The target is a viral protein, or possibly one domain of it, known as large polyvalent protein-associated domain-containing protein. Its site spans helices and neighbouring loops, mixing hydrophobic side chains with charged ones.

Target sequence: MTYIQEVIATRPADHEFKYMLLSRMKSDCEFFLGYGNRSESRLWAGSVDEQIESMKALFESFETKPEWITMQMIEKYETDMKAE

Starting binder, a nanobody: EVQLVESGGGVVQPGGSLRLSCAASGFTFSDYALYWYRQAAGIERELIASIILERTTKYVDSVKGRFTISRDNSENTMYLQMNSLRAEDTGLYYCAAENIPNIPLNSVEPDYWGQGTLVTVSS

All structures and binding effects described here are inferred by computation, not observed. Residues are numbered sequentially along each chain, without an antibody numbering scheme. Each trial mutates the best design so far and is compared with it.

Trial 1. What does p.Pro101Val do in the binder's CDR3 loop?

Result: Predicted binding is greatly improved, and the mutation is kept. Proline rests against target Phe17 and Met20, with a backbone hydrogen bond to Arg24. Valine preserves these contacts and also packs against Leu21 and Arg24, probably filling this largely hydrophobic patch better.

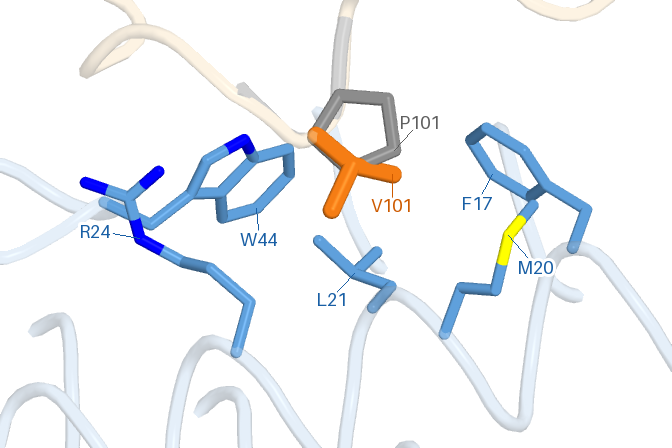
Mutation p.Pro101Val, with the old side chain gray, the new one orange, and target residues including Phe17, Met20, Leu21 and Arg24 blue. Only one of the repeated predictions is pictured each time, with dashes for its possible hydrogen bonds; some don't hold up in repeat predictions, and the text doesn't count them.

Trial 2. How does p.Val101Leu/p.Pro104Thr fare in CDR3?

Result: It underperforms in silico and is dropped. Threonine lies against target Arg42 as proline does, while leucine loses valine's packing with target Arg24. The longer side chain may fit less well, though neither mutation is tested alone.

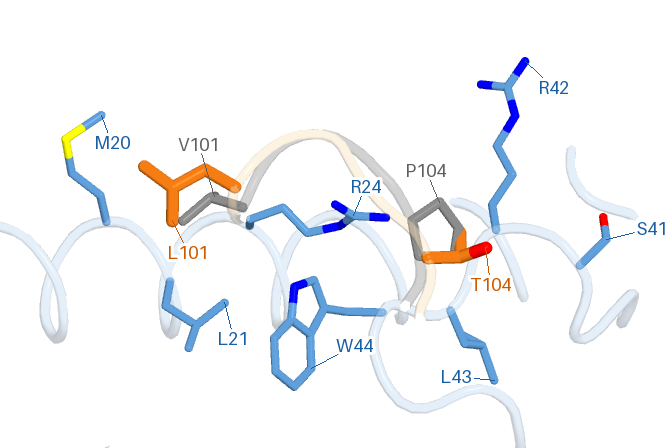
Mutations p.Val101Leu/p.Pro104Thr beside target Met20, Leu21, Arg24 and Arg42.

Trial 3. What follows from p.Asp31Asn/p.Ile103Met, in CDR1 and CDR3?

Result: The pair is expected to help, and both carry forward. Neutral asparagine removes a negative charge near target Asp14, plausibly easing repulsion. Methionine, like isoleucine, only grazes target Arg24 and Trp44. Their separate contributions are unknown.

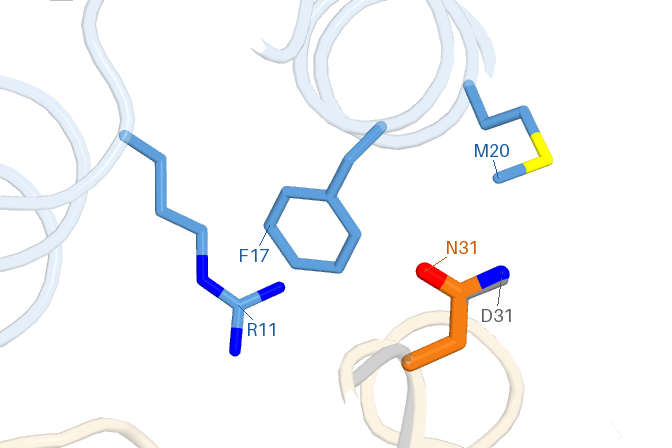
Mutation p.Asp31Asn near target Arg11, Phe17 and Met20.

Trial 4. What happens with p.Leu53Phe/p.Thr56Ser in CDR2?

Result: This is a far poorer predicted binder and is set aside. Serine retains threonine's contacts with target Tyr3 and Glu6. Phenylalanine keeps leucine's packing against target Tyr3, Glu6 and Val7 and reaches Phe17 and Trp44 too. The ring may crowd the site, but these contacts do not explain so large a loss.

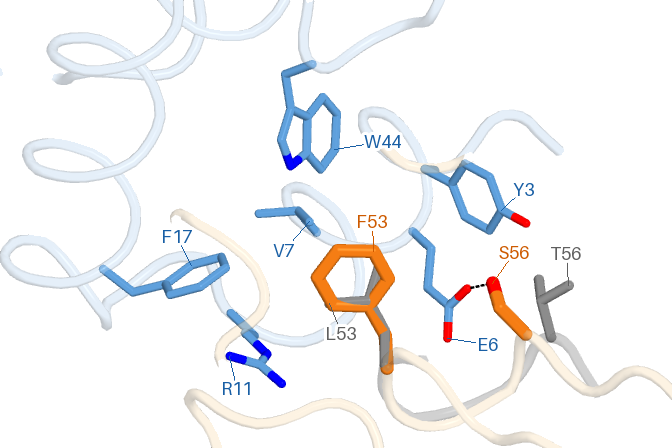
Mutations p.Leu53Phe/p.Thr56Ser with target Tyr3, Glu6, Val7, Phe17 and Trp44.

Trial 5. How about p.Ile52Val/p.Leu53His in the same loop?

Result: Predicted binding is sharply reduced, so neither stays. The original pair covers target Tyr3, Glu6 and Val7, and a shorter side chain beside a more polar one may cover them poorly. The variant cannot be placed reliably, leaving its contacts unknown.

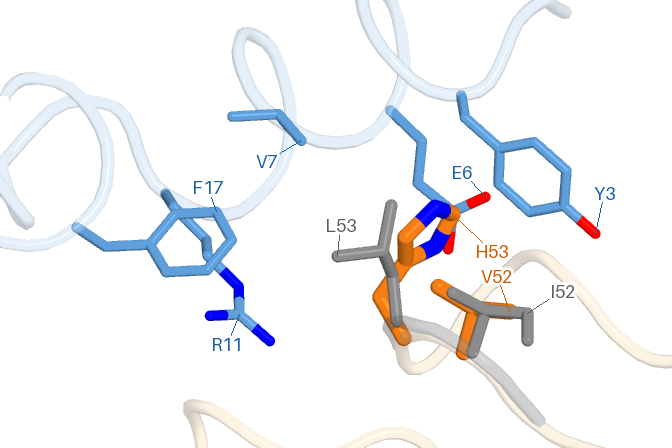
Mutations p.Ile52Val/p.Leu53His overlaid on the earlier design's pose, near target Tyr3, Glu6 and Val7.

Trial 6. What is the effect of p.Ser30Lys/p.Pro104Asn, in CDR1 and CDR3?

Result: Together they are predicted to strengthen binding and are kept. Lysine retains serine's backbone hydrogen bond to target Arg11 and, despite that positive neighbour, forms a salt bridge with Asp14. Asparagine trades proline's packing against target Arg42 for hydrogen bonds to Arg24 and the Ser41 backbone. Either mutation could account for the gain.

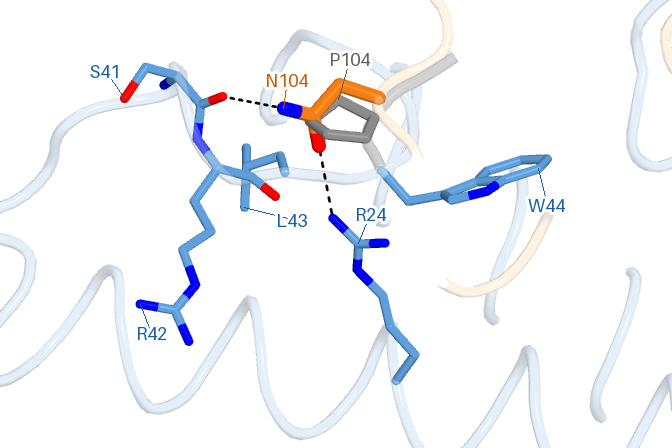
Mutation p.Pro104Asn beside target Arg24, Ser41 and Arg42.

Trial 7. Where does p.Lys30Glu/p.Met103Val lead?

Result: It underperforms heavily in silico and is discarded. Binder position 103 keeps its backbone hydrogen bond to target Arg24. Glutamate forfeits lysine's salt bridge with target Asp14, making charge reversal the likelier cause, although it is not isolated.

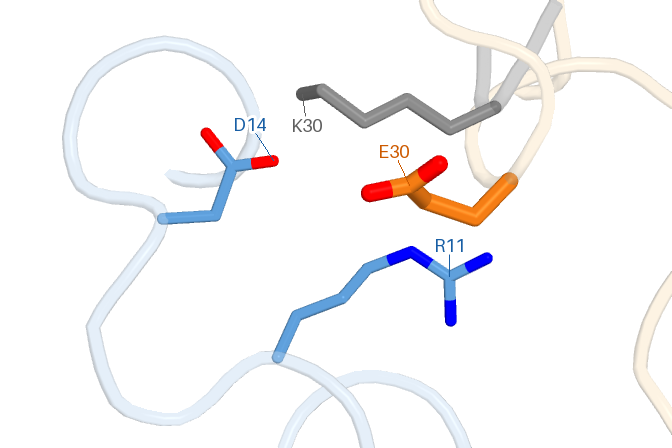
Mutation p.Lys30Glu with target Arg11 and Asp14.

Trial 8. What does p.Glu54Ser do in CDR2?

Result: Predicted binding is essentially unchanged, and glutamate stays. Serine keeps the backbone hydrogen bond to target Glu6 but loses the Thr10 contacts and the Arg11 salt bridge. It also removes a negative charge near Glu6, so the effects may cancel.

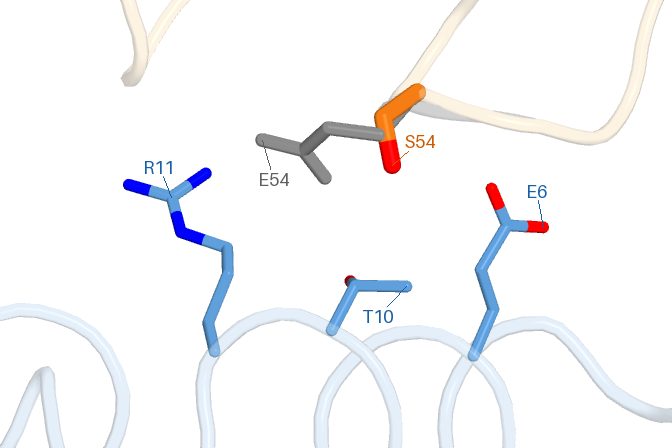
Mutation p.Glu54Ser near target Glu6, Thr10 and Arg11.

Trial 9. How does p.Asn102Tyr fare in CDR3?

Result: It performs about equally in silico and is not adopted. Both side chains merely brush target Arg24, suggesting the ring finds little to engage.

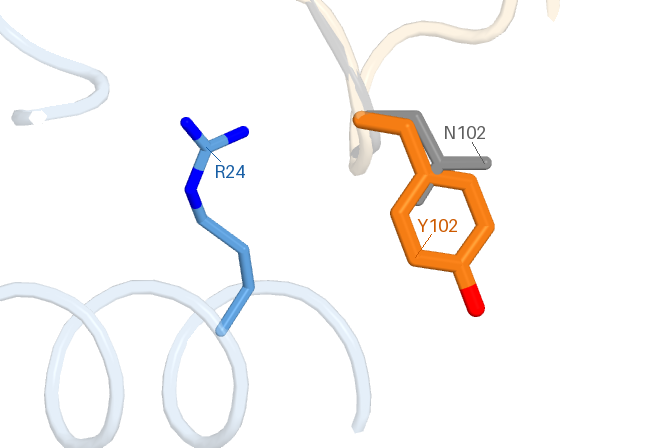
Mutation p.Asn102Tyr beside target Arg24.

Trial 10. What comes of p.Val101Trp/p.Leu105Val, also in CDR3?

Result: The pair is expected to hurt and is dropped. Tryptophan adds a hydrogen bond to the target's Phe17 backbone but loses packing with Arg24, which also loses its hydrogen bond to binder Asn104. Valine at 105 retains leucine's contacts with target Tyr3 and Trp44 and adds Ala45. Bulk at 101 is a plausible but unproven cause.

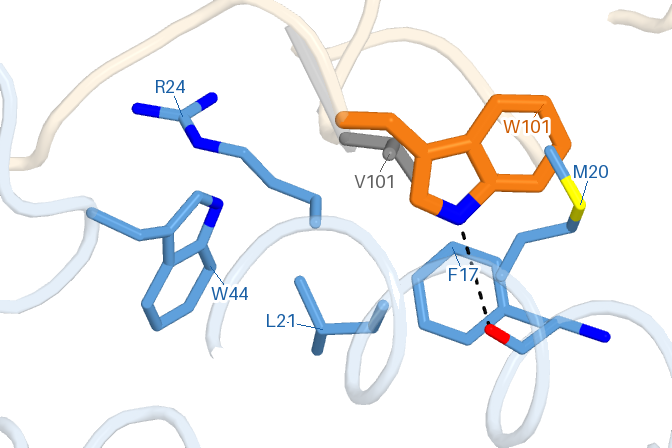
Mutation p.Val101Trp among target Phe17, Met20, Leu21 and Arg24.

Trial 11. What about p.Lys30Ile/p.Thr56Pro, in CDR1 and CDR2?

Result: Predicted binding is reduced, and neither is kept. Isoleucine leans on target Arg11 but cannot form lysine's salt bridge with Asp14. Proline, lacking both a hydroxyl and a backbone NH, loses threonine's hydrogen bonds to target Glu6, and the packing with Tyr3 goes too. Both mutations may contribute.

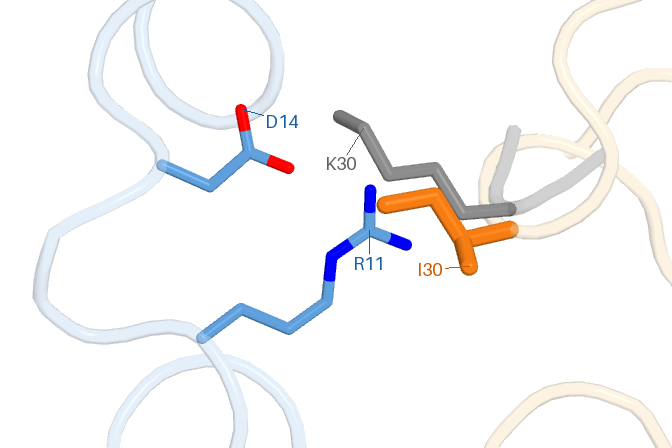
Mutation p.Lys30Ile near target Arg11 and Asp14.

Trial 12. How does p.Leu53Phe/p.Ile100Val compare, spanning CDR2 and CDR3?

Result: It is a poorer predicted binder and is set aside. Valine preserves isoleucine's packing with target Phe17 and backbone hydrogen bond to Trp44. Phenylalanine again reaches those residues, while binder Glu54 loses hold of target Thr10. Both Phe53 variants fall behind, suggesting an awkward fit, though each carries another mutation.

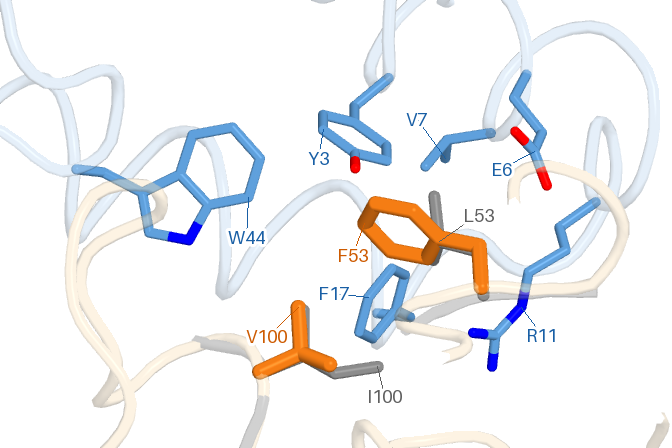
Mutations p.Leu53Phe/p.Ile100Val with target Tyr3, Val7, Phe17 and Trp44.

Trial 13. What is the effect of p.Ile52Met in CDR2?

Result: It is predicted to weaken binding, so isoleucine stays. Methionine still touches target Tyr3, but neighbouring binder Leu53 no longer does. Branched isoleucine may support that shared packing better than a long, flexible chain.

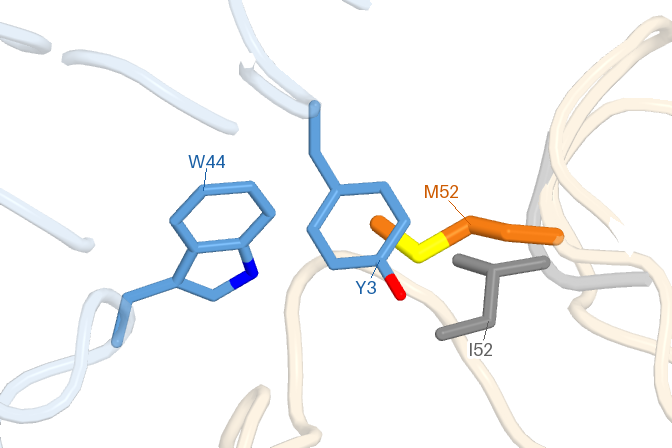
Mutation p.Ile52Met beside target Tyr3 and Trp44.

Trial 14. What happens next door with p.Leu53Arg?

Result: It is expected to hurt greatly and is dropped. No dependable bound arrangement emerges, so arginine's contacts are unknown. A long, charged side chain probably suits leucine's space against target Tyr3 and Val7 poorly, even with Glu6 nearby.

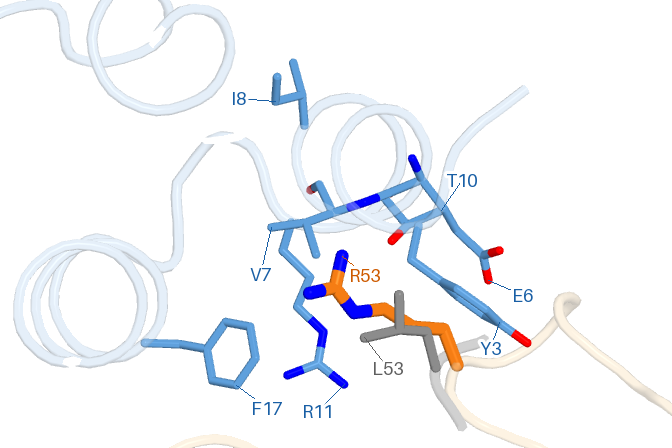
Mutation p.Leu53Arg overlaid on the earlier design's pose, near target Tyr3, Glu6 and Val7.

Trial 15. How does p.Val101Arg fare in CDR3?

Result: Predicted binding is greatly reduced, and valine stays. Arginine retains contact with target Met20 and the backbone hydrogen bond to Arg24, but loses packing with Phe17, Leu21 and Arg24. Its positive charge seems ill suited to a hydrophobic patch bordered by another arginine.

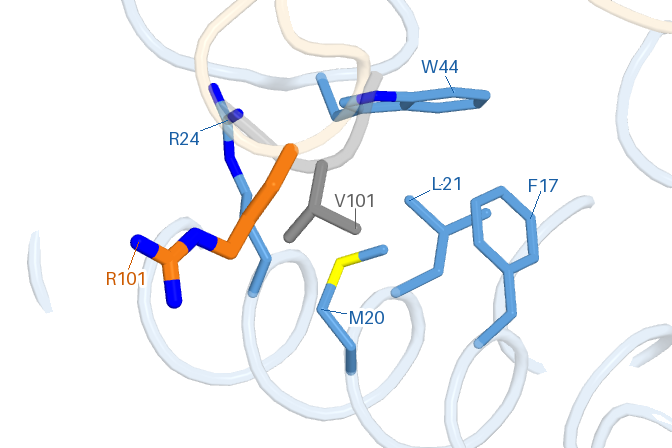
Mutation p.Val101Arg among target Phe17, Met20, Leu21 and Arg24.

Trial 16. What follows from p.Asn31Trp/p.Leu53Ser, in CDR1 and CDR2?

Result: The pair underperforms by a wide margin in silico and is discarded. Where asparagine makes little contact, tryptophan hydrogen-bonds to target Asp14 and lies against Asp14, Glu16, Phe17 and Met20. Serine touches target Thr10 but gives up leucine's packing with Tyr3, Glu6 and Val7, a loss that may outweigh anything tryptophan adds.

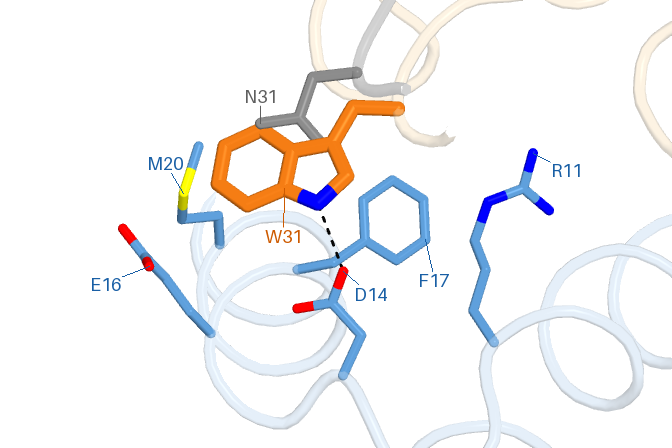
Mutation p.Asn31Trp beside target Asp14, Glu16, Phe17 and Met20.

The best design overall comes from trial 6 and carries p.Ser30Lys/p.Asp31Asn/p.Pro101Val/p.Ile103Met/p.Pro104Asn. It is a far better predicted binder than the start, with a confidently modelled interface.

Final sequence: EVQLVESGGGVVQPGGSLRLSCAASGFTFKNYALYWYRQAAGIERELIASIILERTTKYVDSVKGRFTISRDNSENTMYLQMNSLRAEDTGLYYCAAENIVNMNLNSVEPDYWGQGTLVTVSS

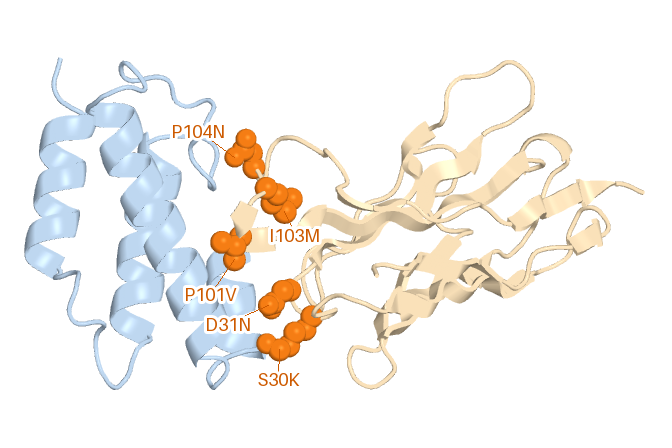
The whole final complex, with the target pale blue, the binder pale orange, and side chains that differ from the start as orange spheres.

For this target, the predictions favor moderately sized, branched hydrophobic side chains at the core of the interface. Binder Val101, the only individually demonstrated predicted gain, fits against target Phe17, Met20, Leu21 and Arg24. Binder Ile52 and Leu53 cover the helix around target Tyr3, while binder Ile100 and Leu105 add packing and backbone hydrogen bonds around target Trp44.

Around that core, paired mutations suggest a preference for polar binder residues: positive Lys30 and neutral Asn31 near target Asp14, Thr56 hydrogen-bonding to target Glu6, and Asn104 hydrogen-bonding to target Arg24 and Ser41. Binder positions 54 and 102 each tolerate the one replacement tried. The predictions disfavor aromatic, polar or charged residues at 53, larger or charged ones at 101, methionine at 52, and probably glutamate at 30 and proline at 56.